A tyrosine stands out among the many acidic residues on one face of the acyl carrier protein from Rhizosoleniaceae. That face, formed by helices and their neighbouring loops, was the site for a helical minibinder of 91 residues. The structures and outcomes below were all computed rather than measured.

Target sequence: MSLILQEVQEILSYQFSLKKTEIQPETKFELELGADSRDLLELMAAFEITFDIEIEYEDVVHIITVQDAIDYIEKKKIARDDLYKNLG

Starting binder: SEEEERRLEAEFAELVAEVRREIEEVRREARRTGSEELLRLFRRFSFHAGQFEKRLARGGLSARKSRRYLAMLRFLHGRLQDEVAAARAAR

Structure prediction before any mutation:
Amino acid sequence: MSLILQEVQEILSYQFSLKKTEIQPETKFELELGADSRDLLELMAAFEITFDIEIEYEDVVHIITVQDAIDYIEKKKIARDDLYKNLG
Amino acid sequence: SEEEERRLEAEFAELVAEVRREIEEVRREARRTGSEELLRLFRRFSFHAGQFEKRLARGGLSARKSRRYLAMLRFLHGRLQDEVAAARAAR
Repeated sequence: MSLILQEVQEILSYQFSLKKTEIQPETKFELELGADSRDLLELMAAFEITFDIEIEYEDVVHIITVQDAIDYIEKKKIARDDLYKNLG
Repeated sequence: SEEEERRLEAEFAELVAEVRREIEEVRREARRTGSEELLRLFRRFSFHAGQFEKRLARGGLSARKSRRYLAMLRFLHGRLQDEVAAARAAR
């Protein structure tokens, strides 16, 4: 289990009052967790702080499942790390 | 800017201080009503406040991220205050 999944599960467990084991990669934020637009904004802010990335709000429309969020976070972390490597 | 970052940190400190002054009322109403929702909101606020505090201690947090996170904490605080008021009005 990836560290990103574990941290996402922790954030979601607090937001939706669920056990981490009830949150799977295929879990859908809106349809299964009942997330509304304010929940999604809260999650994006939490992800930015936790993973030290910048999230573009226009990309959020493509984040449907927990796995989508993980993939997005991984992409943004890689892009951030590549930027640091190239600043030399 | 560095000035804006310091201002936002001060705003966070004031928000936390305000919530601390309200904590006994939150606990009292939760015990009186048996409301799990009130306790869940408080824990959710406390979790996010703790995460923000830890990130601020590392330094280098942009004003943009700080503004977004503070806005979220203020929203949760407002929900917490509304829930306390609702608990009082109900019984």

In the starting model, the binder's second and third helices lay against the target. Binder Phe47 met that tyrosine, Tyr14, while arginines and a lysine paired with the target's acidic side chains. Each step mutated the template, meaning the best design up to that point.

## Step 1: R44Y

R44Y was predicted to weaken affinity for the target greatly. Arg44, on the binder's second helix, had formed salt bridges with target Asp39 and Glu42, rested against Gln15 and hydrogen-bonded to its backbone. The tyrosine variant could not be placed reliably on the target. Tyrosine can donate a hydrogen bond but carries no positive charge, which probably mattered beside these carboxylates.

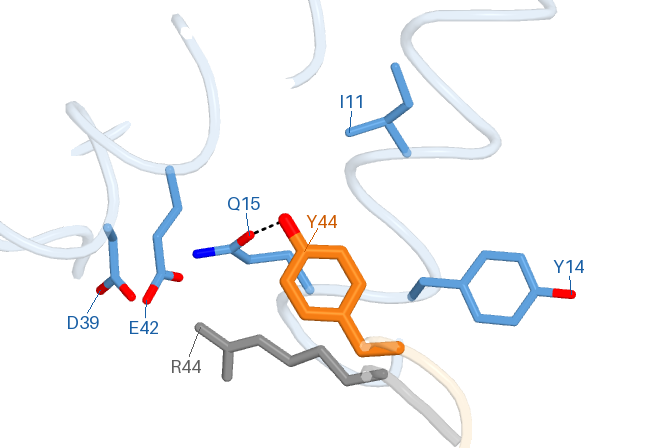
R44Y near target Tyr14, Gln15, Asp39 and Glu42, with the old side chain in gray, the new one in orange and target residues in blue. Only one of the repeated predictions is pictured each time, with dashes for its possible hydrogen bonds; the discussion ignores those that don't recur across predictions.

## Step 2: K65R/M72Y

When K65R/M72Y was introduced, the computed verdict for binding was severe impairment. On the binder's third helix, Lys65 had paired with target Asp52, hydrogen-bonded to the Ile53 backbone and touched Glu54, while Met72 lay against Glu42. The variant's position on the target was uncertain. Arginine kept the charge, so crowding by the rigid tyrosine ring was a plausible cause, though neither mutation was tested alone.

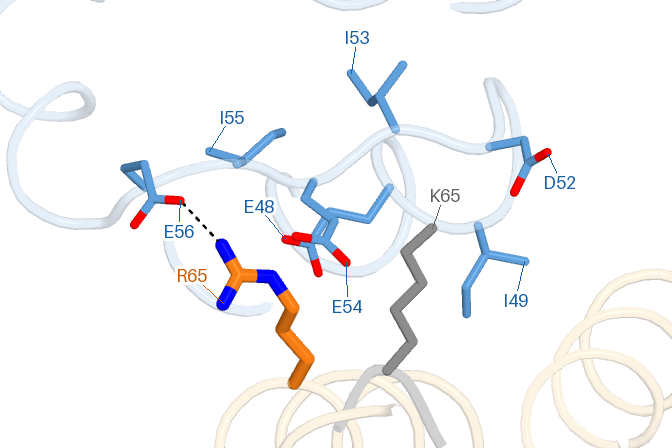
K65R beside target Glu48, Asp52, Ile53 and Glu54.

## Step 3: R68K/Y69S

Compared with the template, R68K/Y69S produced looser predicted binding. Binder Arg68 had made a salt bridge to target Glu48 and hydrogen bonds to Tyr57 and the Ile55 backbone. Its neighbour Tyr69 had covered target Ala45, Ala46 and Ile49. No dependable complex emerged for the variant. Lysine lacks arginine's broad hydrogen-bonding head and serine is too small to cover that nonpolar patch, so either may have contributed.

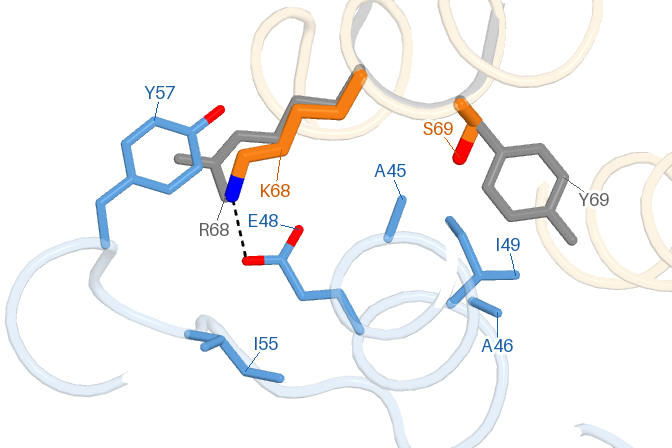
R68K/Y69S with target Ala45, Ala46, Glu48, Ile49, Ile55 and Tyr57.

## Step 4: R40Q/F47L

Our model estimated that R40Q/F47L diminished binding. On the binder's second helix, Arg40 had rested on target Ser17, and Phe47 had nestled against Glu10, Ile11 and Tyr14. The new contacts could not be read because the placement was unreliable. Leucine may have filled the space beside Tyr14 less well than a flat ring, although glutamine also removed a positive charge facing an acidic target.

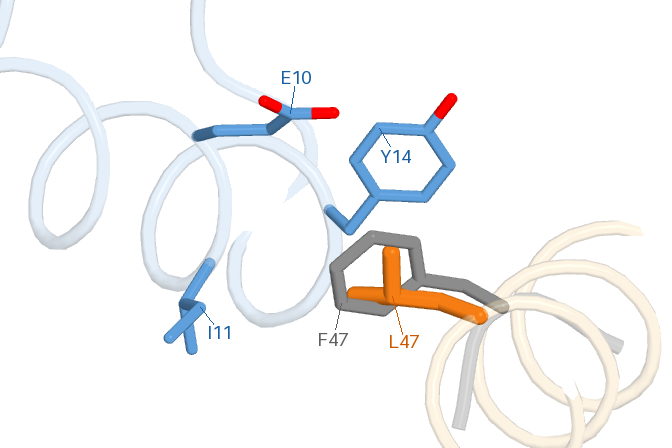
F47L against target Glu10, Ile11 and Tyr14.

## Step 5: M72A

M72A was predicted to improve affinity for the target. Alanine at this third-helix position still touched target Glu42, as methionine had, and binder His48 gained a hydrogen bond to target Gln15. A small, helix-favouring side chain may have let the surfaces settle together more comfortably. M72A was carried forward into the template.

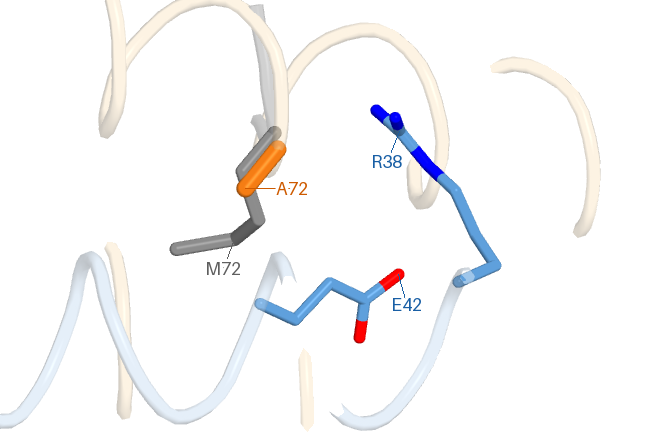
M72A near target Arg38 and Glu42.

## Step 6: R43K/F75Y

With R43K/F75Y introduced, the modelled verdict for binding was essentially no change. Lys43, on the binder's second helix, only grazed target Tyr14, like the arginine before it. Tyr75, on the third helix, leaned on target Arg38 just as phenylalanine had. Both mutations were conservative and preserved the existing contacts, which probably explained the even result. Neither was kept.

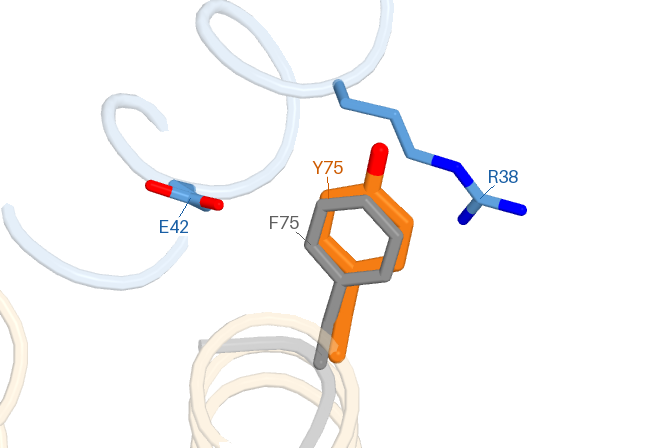
F75Y beside target Arg38 and Glu42.

## Step 7: R64Y/R68M

Relative to the template, R64Y/R68M gave much looser predicted binding. These arginines, a turn apart on the binder's third helix, had both paired with target Glu48 and hydrogen-bonded to the Ile55 backbone. Arg68 had also lain against target Tyr57. The variant had no trustworthy binding geometry. Stripping positive charge from this acidic corner was the likely cost, but the share of each mutation was unknown.

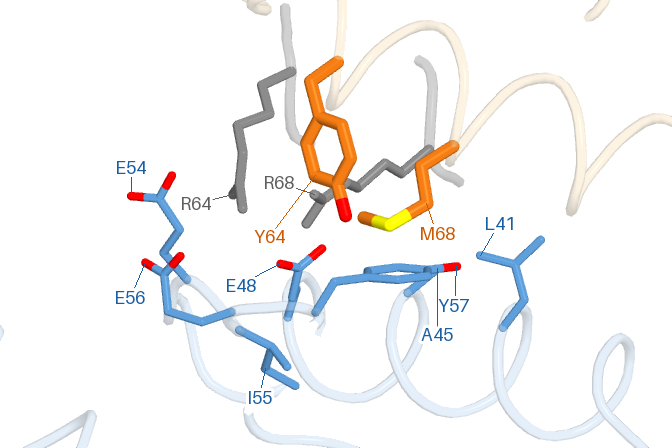
R64Y/R68M with target Glu48, Glu54, Ile55 and Tyr57.

## Step 8: R68S/L76M

Our model estimated that R68S/L76M sharply diminished binding, and it left the variant's placement unresolved. Serine was uncharged and presumably too short to replace binder Arg68's links to target Glu48, Ile55 and Tyr57. Further along the same helix, methionine replaced a leucine that had pressed against target Glu42. Each variant lacking Arg68 had fared poorly, suggesting that it mattered, although another mutation always came with it.

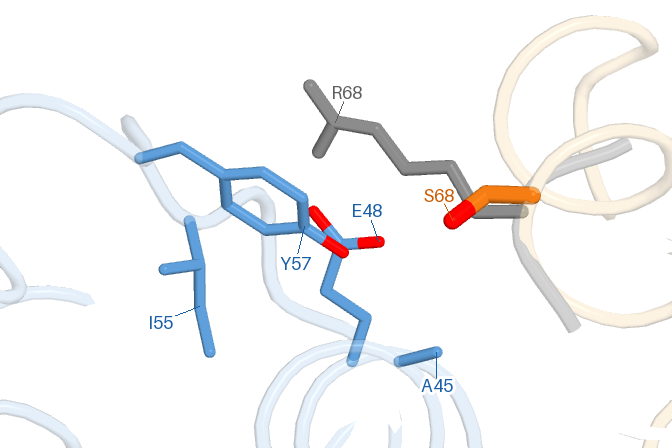
R68S near target Ala45, Glu48, Ile55 and Tyr57, with the variant laid onto the earlier design's pose.

## Step 9: R44E/F75Y

R44E/F75Y was predicted to weaken affinity heavily. Binder Arg44 had bridged target Asp39 and Glu42, and Phe75 had touched Arg38. The variant could not be positioned with any certainty. Since F75Y had been tolerated in step 6, the charge reversal was the likelier cause, as a glutamate would be repelled by the same carboxylates that attracted arginine.

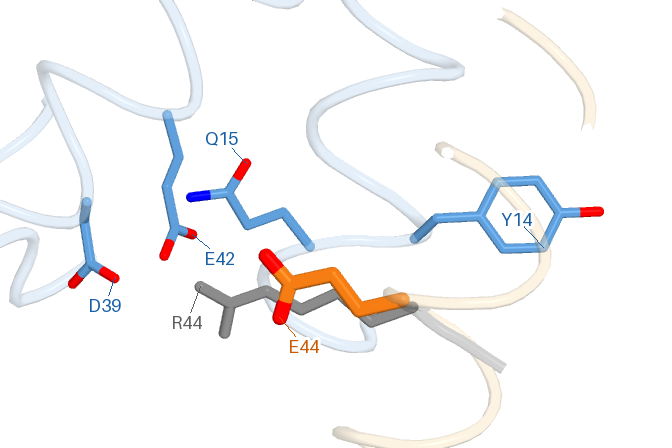
R44E facing target Tyr14, Gln15, Asp39 and Glu42.

## Step 10: K65T

Once K65T was introduced, the computed verdict for binding was impairment. From the binder's third helix, Lys65 had reached past target Glu48 to form a salt bridge with Asp52 and a hydrogen bond to the Ile53 backbone. Threonine merely touched target Ile49. That nonpolar contact apparently did not make up for a long, charged side chain able to reach the target's loop.

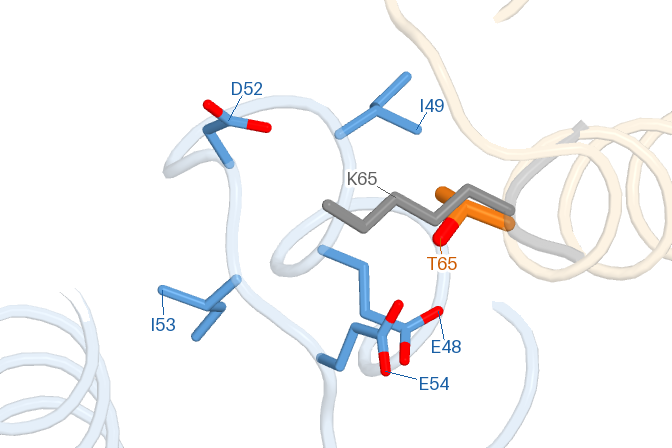
K65T with target Glu48, Ile49, Asp52 and Ile53.

## Step 11: Q51K/L70R

Set against the template, Q51K/L70R produced much tighter predicted binding. Gln51, on the binder's second helix, had only brushed target Ile49 and Thr50. Lysine formed a salt bridge with target Glu7 and lay against Ile49, using both its charged tip and its hydrocarbon stem. Position 70, on the third helix, had no lasting target contact as either leucine or arginine.

Elsewhere, binder Phe52 gained contact with target Ile49, Arg68 with Glu54, and Tyr69 hydrogen-bonded to Asp52. Binder Arg40, Arg44 and His48 lost their links to target Ser17, Asp39 and Gln15, respectively. Lys51 offered the more direct explanation, but Arg70 might have helped through overall charge, and the two were never separated. Both joined M72A in the template.

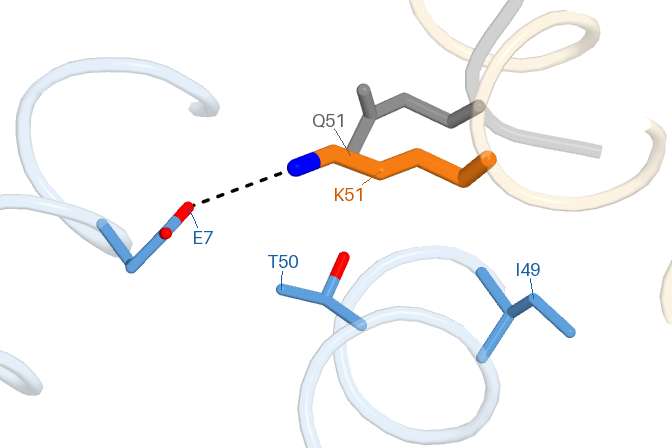
Q51K near target Glu7, Ile49 and Thr50.

## Step 12: F47W

Our model estimated that F47W diminished binding. Phenylalanine on the binder's second helix had contacted target Glu10, Ile11 and Tyr14, whereas tryptophan kept Glu10 and Tyr14 but lost Ile11. The larger ring may have been unable to sit as deeply. Together with the leucine variant in step 4, this suggested a spot suited to phenylalanine's size and shape.

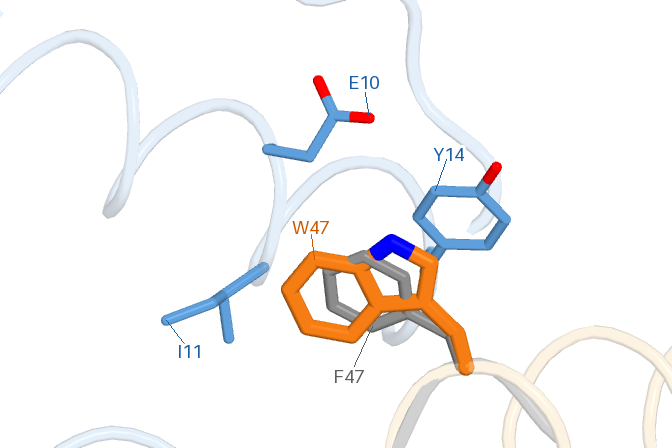
F47W against target Glu10, Ile11 and Tyr14.

## Step 13: R55Y

R55Y was predicted to reduce affinity for the target substantially. Tyrosine on the binder's second helix touched target Ile49 as arginine had, but the binder shifted. Its His48 lost contact with target Glu42, and Lys51 came off Ile49. The links from binder Arg40, Arg44 and His48 that had vanished in step 11 returned, evidently without compensating. The stiff ring or the lost charge near target Asp52 may have prompted the move.

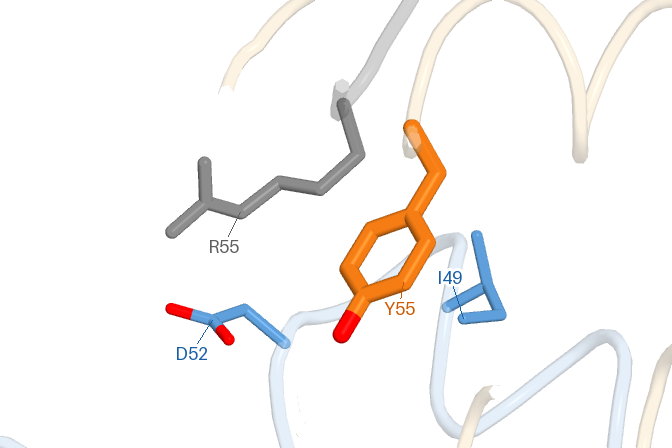
R55Y beside target Ile49 and Asp52.

## Step 14: R44Y/A72V

On introducing R44Y/A72V, the modelled verdict for binding was marked impairment. Binder Tyr44 lay against target Tyr14 and hydrogen-bonded to Gln15 and Glu42, but arginine's salt bridge to Glu42 was gone. Val72 touched target Ala45, as alanine had. Binder His48 moved from Glu42 to Ala46, and Arg79 lost its salt bridge to target Asp39.

As step 1 had also suggested, tyrosine seemed a poor substitute for the charge at position 44. Valine's extra bulk may have added to the loss.

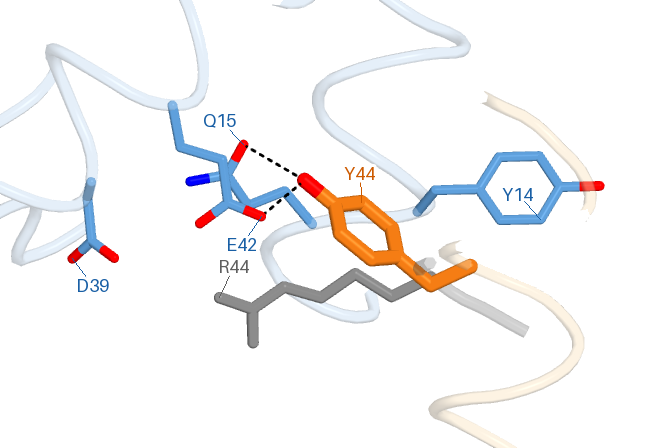
R44Y with target Tyr14, Gln15, Asp39 and Glu42.

## Step 15: F75Y/R79Y

Compared with the template, F75Y/R79Y yielded looser predicted binding. Arg79, late in the binder's third helix, had formed salt bridges with target Asp39 and Glu42 despite lying close to the like-charged Arg38. Tyr79 touched Arg38 and Glu42 and hydrogen-bonded to Asp39. Tyr75 kept phenylalanine's contact with target Leu41 but not with Glu42.

Binder Arg44 regained Asp39 and Tyr69 settled against target Asp52. Even so, the salt bridges lost at position 79 probably outweighed these gains and any relief from repulsion, although R79Y was not tested alone.

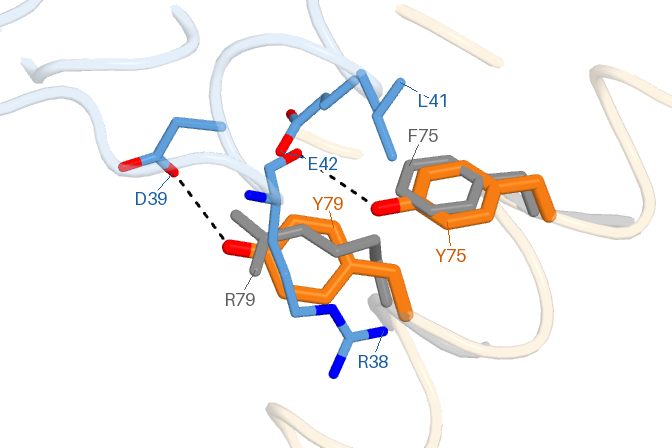
F75Y/R79Y near target Arg38, Asp39, Leu41 and Glu42.

## Step 16: Y69R

Our model estimated that Y69R left binding about the same. Arginine on the binder's third helix preserved tyrosine's contact with target Ile49 and turned its hydrogen bond with Asp52 into a salt bridge. Binder Lys65 gained a hydrogen bond to target Tyr84, while Ala72 lost touch with Ala45. These gains and losses appeared to balance, and the template kept Tyr69.

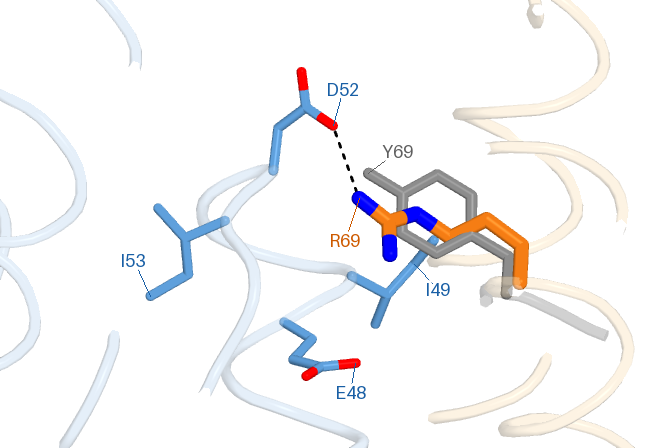
Y69R beside target Glu48, Ile49, Asp52 and Ile53.

## The resulting design

The best design overall came from step 11 and carried Q51K/L70R/M72A. It was predicted to bind far better than the starting binder, with a confidently modelled interface.

Final binder: SEEEERRLEAEFAELVAEVRREIEEVRREARRTGSEELLRLFRRFSFHAGKFEKRLARGGLSARKSRRYRAALRFLHGRLQDEVAAARAAR

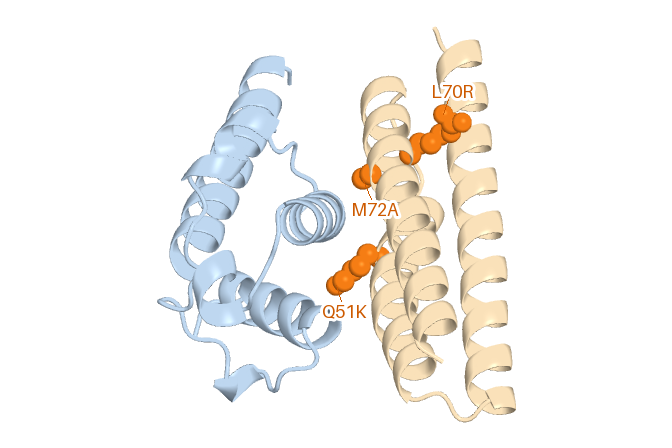
The whole final complex, with the target in pale blue, the binder in pale orange and side chains that differ from the start as orange spheres.

## What this target wants from a binder

The predictions favoured long, positively charged side chains facing the target's carboxylates. Binder Arg44 and Arg79 served the patch around Asp39 and Glu42, supported by a hydrogen bond from His48. Arg64, Lys65 and Arg68 engaged Glu48, Asp52, Glu54 and the nearby loop backbone, and Lys51 reached Glu7. The evidence was most direct for positions 44 and 65, since the others changed only in pairs or not at all.

Between these charges, the models favoured a close fit: phenylalanine at binder position 47 against target Ile11 and Tyr14, a small alanine at 72, and Phe75 and Leu76 over Leu41, Glu42 and Ala45. Target Ile49 was surrounded by binder Lys51, Phe52, Arg55 and Tyr69, and position 69 accepted either tyrosine or arginine.

The predictions argued against an acid at binder position 44, a short side chain at 65, tryptophan at 47 and bulk at 72. They also disfavoured trading interface arginines for tyrosine, even where the ring made new contacts.